Mutating a minibinder against UniProt O43061

Target, O43061 (possibly a single domain of it): YNHSPEIQRSVYTLTGLAPSSKMAFVTMLTVRAANGENEVENTQQDWYYNSTRLLVHRLVKFKPTKSKYPVVVLAMKGIDQWKLDQLQEDGAIVKVVDPLYAHEVVDDVNDIALLDSRWSMMFTKLRVFEMYEYDRICFLDSDILPIKKMDKVFDVHQLSYSKDSVLFPPTLFYKPRRSIFWRRFTEEFAAYGLTRDDLYPYVFAAVSDPGMWHETPPPFKDYFNAGLFVFKPLKAHYKRLMALARFPKLYDNANMMEQSLLNFAYNSAGAFPWESLDWTFNGLWARKNDLPYLKAVHGKHWQPEGSLGYDEDTSKLWWDAFQEMQTYHDQQRNADLY

Starting binder: SVSRLISEASLLLYLAAWLIRRAERLLKEGDFEEALEWLERALRWLQSALDLIREALELARQLGDEDLIQSAEQLIREAEDLLRKAEELIQDARQLAES

Predicted starting complex, target first:
Amino acid sequence: YNHSPEIQRSVYTLTGLAPSSKMAFVTMLTVRAANGENEVENTQQDWYYNSTRLLVHRLVKFKPTKSKYPVVVLAMKGIDQWKLDQLQEDGAIVKVVDPLYAHEVVDDVNDIALLDSRWSMMFTKLRVFEMYEYDRICFLDSDILPIKKMDKVFDVHQLSYSKDSVLFPPTLFYKPRRSIFWRRFTEEFAAYGLTRDDLYPYVFAAVSDPGMWHETPPPFKDYFNAGLFVFKPLKAHYKRLMALARFPKLYDNANMMEQSLLNFAYNSAGAFPWESLDWTFNGLWARKNDLPYLKAVHGKHWQPEGSLGYDEDTSKLWWDAFQEMQTYHDQQRNADLY
Amino acid sequence: SVSRLISEASLLLYLAAWLIRRAERLLKEGDFEEALEWLERALRWLQSALDLIREALELARQLGDEDLIQSAEQLIREAEDLLRKAEELIQDARQLAES
């Protein structure tokens, strides 16, 4: 039962279920500093590497959740080679990417000096929008754990704008049209010479982020979580994202960084509204009552102190999954000896 | 590599210690069967960690790297301390469950 409200359709046309021919799950593994970890307080554990291994295992090897589609790990340059080798042995396609530094993206270097250090490499996630070899990608943060089959996440729509030619209908954008940053973006982006056919049809779908909730199903909020999204890589949309990223004052008013950028770029009232996925694909703040419905749980459940407010049953489920992965690898190592 | 083995073993020790602390809370609450399940997992991870540390120690000795040797020997002591604690709690849990 889906309570997702209908996206406004006054200027947009659904063109039917998006064609699918070459699809992949993609996750990203960054250096530990890019995740905001304090290396002095954090011992030797690389939780994002370990959770990436678990995500790969669940999509590649674990029969109850495994996918028929490839799993790609975009690994930031600087990650130890033995971690990359291990992820390949686990069955992932590993692609090393250069970090995308804030000084390469943001127009005014003084805006960088005011940003959290996490912003210096936060834009590296945008590299996923350059993977044009795929017709459709499901991006997952590495702290997402599949607990049921995920492949139906690709059942999404193509969206098309019904008007003849508008790159950005300014009346549908947040009220930034008096912002000098919006004016500069608009003028510069218009010089790219992109046509309507470069921008439409497109695919972008994500799960609503209702914050911390306790109802099942959670209430809908017109703001999506960037930990899981499905899209078609399009050069014009990548150019648009990179052009918007230059002006953080347009989109980072909630300290959610790349999530703020994507919500701004695909705002439901703008030129490229997002499609709402079924909530069960991205279980945020999952509680015991959610678990029978969820296809994936999302959170840093490796935190043993429970300090992030995670439900104990959800945390136990994560630890059981981690133990199952370790058992699988132990059994494979013993089988290889004979 | 030695670095990979030490990193993986250190992770398993951390996770085992976490499981042991949680099992202690379960014992105080009277949940003996669940505590035993967590302790058995901890023992499995501790044994896997010890296997990795012993392999790392052998490689560190082949390299003649005294810092790596000392690191591996320290991890062995930590793993053995956790193993003794887990076995003690298992014995306690079995006695309490029978009374």

All structures and binding effects here, however plausible, are computed predictions rather than measurements.

Mutant 1. Against the target, the combination of K28->E, E34->S and R44->Q makes for an equally poor predicted binder. Neither the starting design nor this mutant docks convincingly, so there are no reliable contacts to compare. The start remains the working design.

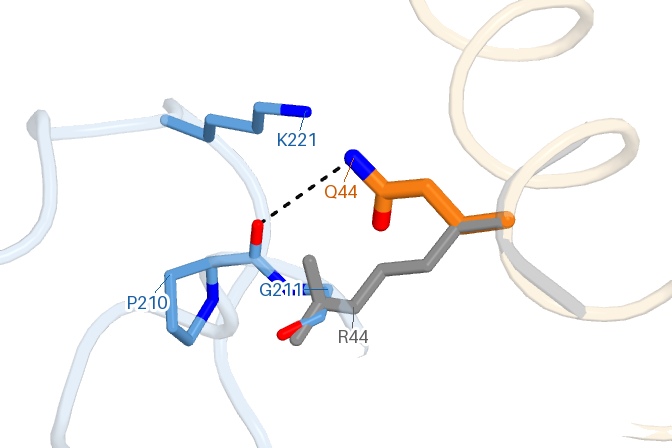
R44->Q (old side chain gray, new orange) with target P210, G211 and K221 (blue), the old binder overlaid on the new pose. In every panel, a dashed line is a polar contact in that particular model; the discussion ignores those that don't recur across predictions.

Mutant 2. The W45->Y mutant is compared with the working design, and its predicted binding is judged just as poor. A smaller aromatic ring on helix 2 leaves the binder's placement uncertain, and the mutation is dropped.

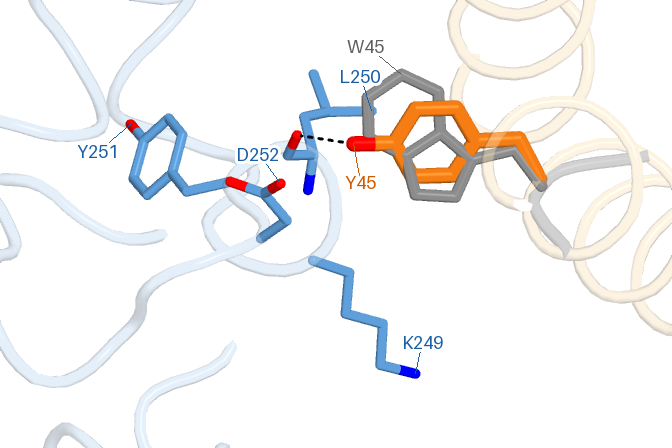
W45->Y with target K249, L250, Y251 and D252, the old binder overlaid on the new pose.

Mutant 3. The modelled interaction made by W38->E gains greatly in strength over the working design. The binder now has a defined pose, yet E38, on helix 2, only grazes target K316, too little to explain the gain. Removing the tryptophan may eliminate a hydrophobic patch that encourages competing poses. The mutation is kept.

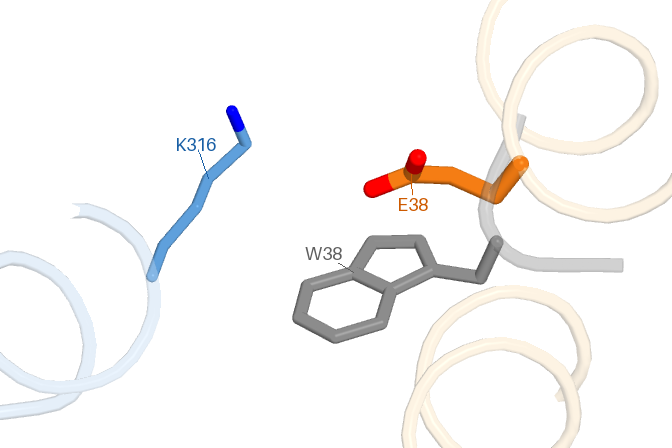
W38->E with target K316.

Mutant 4. Carrying W18->I, the computed complex appears far less stable than the working design's. On helix 1, W18 hydrogen-bonds to target E305 and lies against E305, S315, K316 and W319. Of these, isoleucine reaches only W319, and binder R22 also trades its salt bridge with target E312 for one with D320. The site seems to need the broad indole ring, so W18 stays.

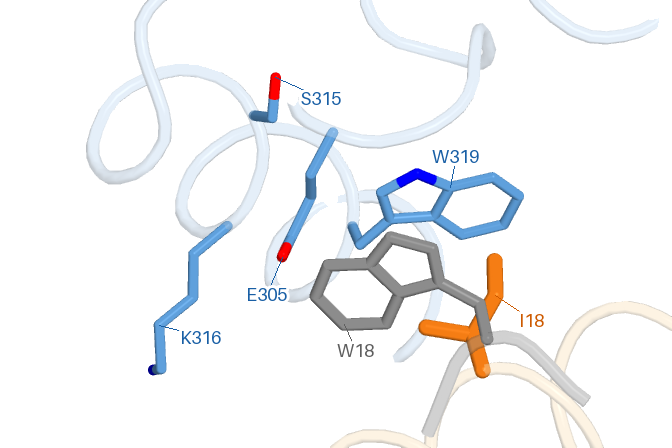
W18->I with target E305, S315, K316 and W319.

Mutant 5. If the binder is given E34->S and W45->Y, it is expected to bind far worse. The defined pose disappears. In the working design, E34 merely brushes target K316, whereas W45 hydrogen-bonds to target Q323 and rests on Q323 and Q326. Losing W45 is the likelier cause, though the mutations are not separated here. Neither is kept.

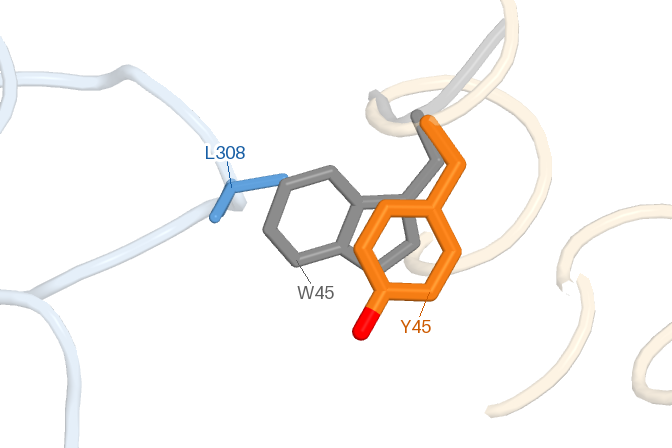
W45->Y with target L308, the old binder overlaid on the new pose.

Mutant 6. Together, E38->W, S71->D and Q74->E make for a much worse predicted binder, again without a reliable pose. S71 and Q74, on helix 3, have no lasting target contact in the working design. Restoring W38 undoes mutant 3 and probably explains the loss, although the added acidic residues may contribute. All three are discarded.

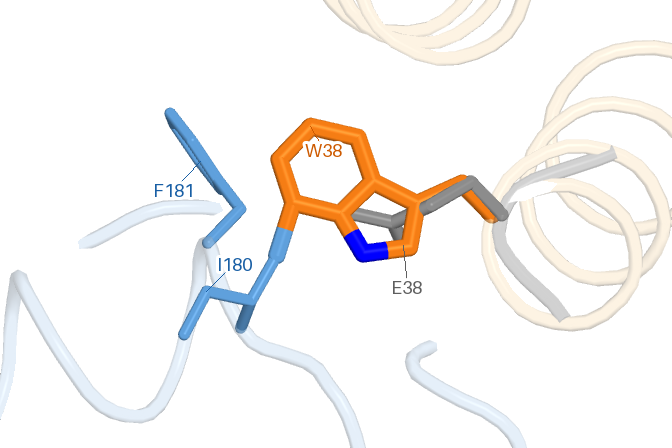
E38->W with target I180 and F181, the old binder overlaid on the new pose.

Mutant 7. The mutant with R4->K, Y14->F and E34->S is set against the working design, and its predicted binding is judged better. On helix 1, K4 keeps the arginine's contact with target W82 and adds a hydrogen bond to Q86. Binder Y14 touches target W47 and W319, while F14, lacking the hydroxyl, touches target Q45 and W47. Binder S34 gives up the marginal contact with target K316. The credit cannot be divided, but tolerance of S34 here points further toward W45->Y as the problem in mutant 5. All three mutations enter the working design.

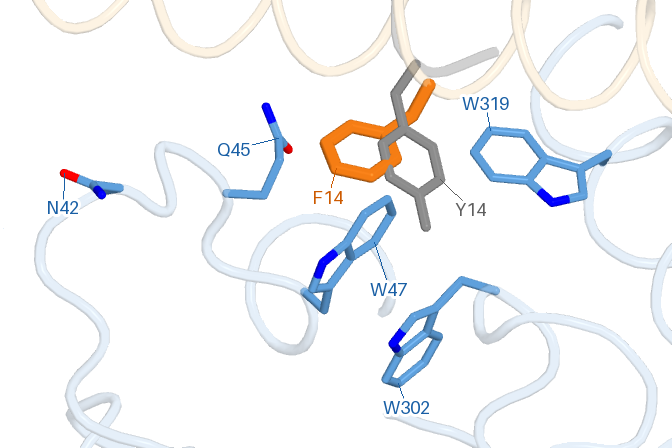
Y14->F with target N42, Q45, W47, W302 and W319.

Mutant 8. The modelled interaction made by L11->I keeps roughly the strength of the working design. Both isomers sit on helix 1 against target Q45, W47, N50, W319 and F322, suggesting that either suits this largely aromatic patch. Backbone hydrogen bonds link binder I11 and S10 to target Q45, replacing an earlier bond from S10. Binder F14 reaches target W319, and binder R41 pairs with target D320. These shifts bring no clear benefit, and L11 stays.

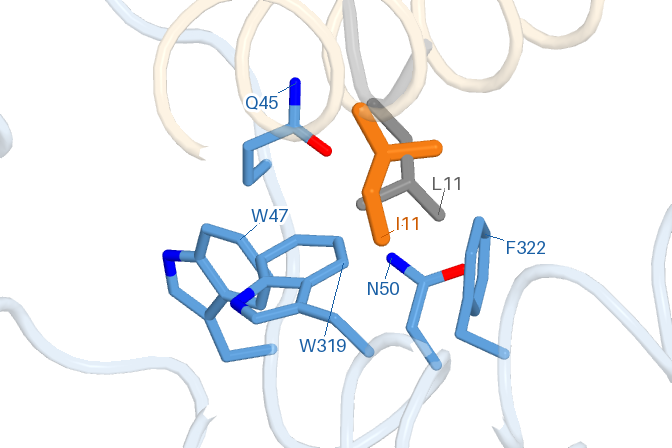
L11->I with target Q45, W47, N50, W319 and F322.

Mutant 9. Carrying K4->N, W18->Y and L75->S, the computed complex appears far less stable. The shorter N4 still touches target W82 but loses the hydrogen bond to Q86. Binder Y18 keeps target W319 but loses K316 and the hydrogen bond to E305. Position 75, on helix 3, makes no persistent target contact either way, though serine could weaken the binder's fold. Mutant 4 makes the loss of W18 a strong suspect. None is kept.

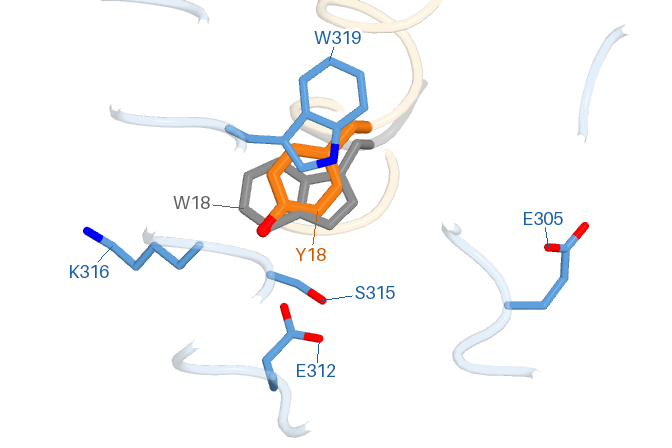
W18->Y with target E305, E312, S315, K316 and W319.

Mutant 10. If the binder is given E29->R, it is expected to bind about as before. Glutamate at this helix 1 position has no regular partner on the target, while arginine forms a salt bridge with target E312. The pairing may add little because binder R22 and R25 already lie near that acidic patch. The working design is unchanged.

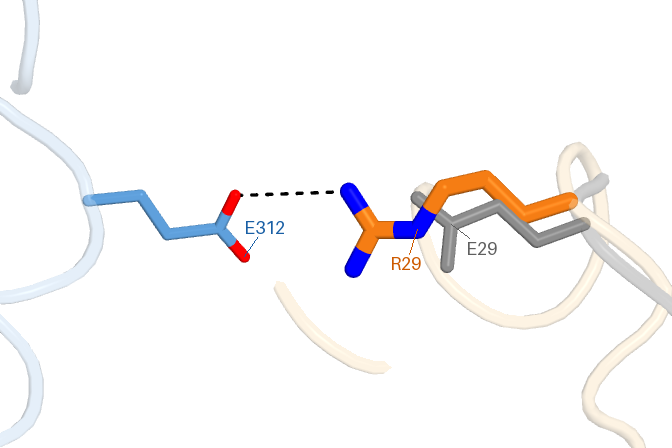
E29->R with target E312.

Mutant 11. Pairing L11->I with E29->R makes for essentially unchanged predicted binding. Binder R29 again bridges to target E312, while I11 holds target W47, N50 and F322 but loses the leucine's contacts with Q45 and W319. Binder S7 gains a hydrogen bond to target D46 as binder S10 loses its bond to target Q45. Gains and losses may cancel, and the pair is set aside.

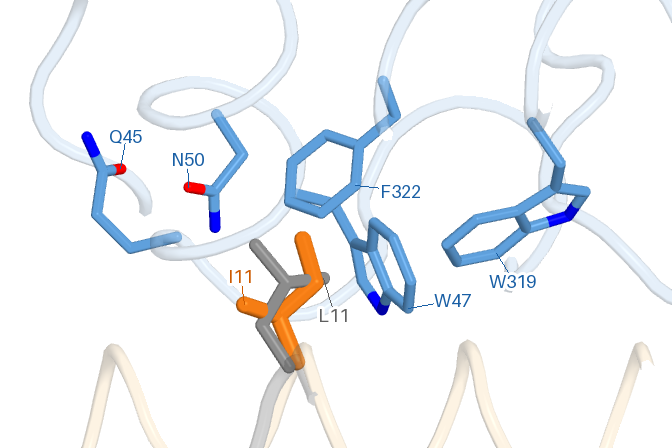
L11->I with target Q45, W47, N50, W319 and F322.

Mutant 12. The mutant with L11->I and A17->S is compared with the working design, and its predicted binding is judged about equivalent. Binder I11, S7 and S10 change contacts as in mutant 11, and F14 picks up target T43. Neither alanine nor serine at position 17, on helix 1, steadily engages the target. The working design stands.

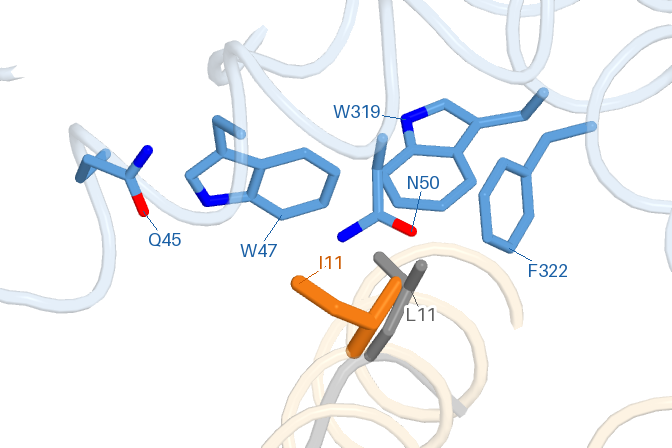
L11->I with target Q45, W47, N50, W319 and F322.

Mutant 13. The modelled interaction made by L11->I, A17->S and E29->R together gains slightly in strength over the working design. Binder I11 narrows its contacts to target W47, N50 and F322, binder R29 pairs with target E312, and S17 still has no lasting partner. The hydrogen bond from binder S10 to target Q45 is lost, while binder F14 gains target W319 and binder R41 bridges to target D320. Both gains also occur in mutant 8 without benefit, so the contacts do not clearly explain this small edge. The three mutations are kept as a set.

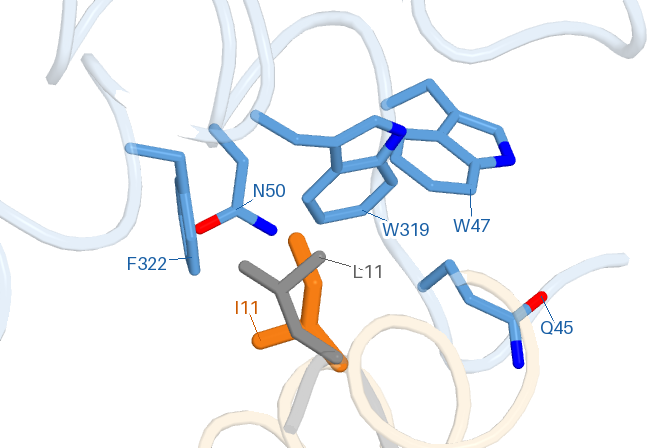
L11->I with target Q45, W47, N50, W319 and F322.

Mutant 14. Carrying R25->H, the computed complex appears far less stable. From helix 1, R25 forms salt bridges with target E305 and E312, whereas the shorter, mostly neutral histidine hardly reaches E312. Binder R29 also loses target E312, and binder F14 and W18 lose target W319 and S315, respectively. Arginine's reach and charge seem to anchor this end of the helix, so R25 stays.

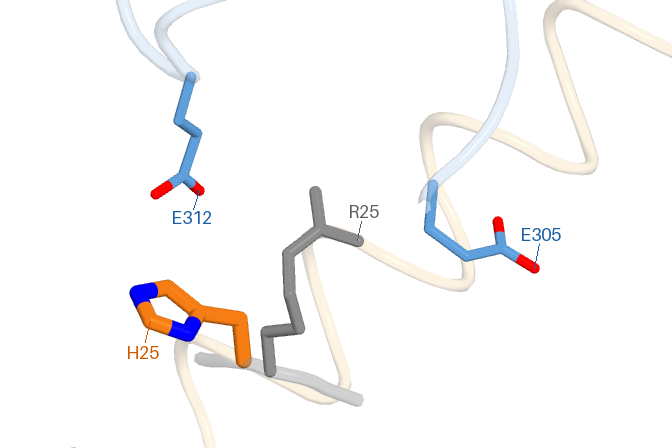
R25->H with target E305 and E312.

The best design is mutant 13, carrying R4->K, L11->I, Y14->F, A17->S, E29->R, E34->S and W38->E. Its interface is confidently modelled, and it is predicted to bind far better than the start.

Final binder: SVSKLISEASILLFLASWLIRRAERLLKRGDFESALEELERALRWLQSALDLIREALELARQLGDEDLIQSAEQLIREAEDLLRKAEELIQDARQLAES

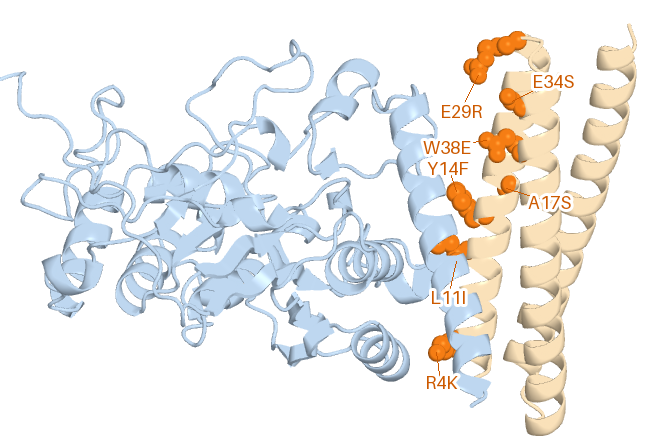
The final complex, target pale blue and binder pale orange, with side chains that differ from the start as orange spheres.

The predictions favor a binder whose helix 1 lays hydrophobic side chains across target W47, W319 and F322: leucine or isoleucine at 11, an aromatic ring at 14, leucine at 15 and especially tryptophan at 18. Positive charges flank this stretch. Binder K4 meets target W82 and Q86, while binder R22, R25 and R29 face target E312, with R25 also reaching E305 and R29 adding little alone. On helix 2, they favor W45 against target Q323 and Q326, and glutamate at 38. They argue against tryptophan at 38, smaller replacements for W18, histidine in place of R25 and, less certainly, tyrosine at 45.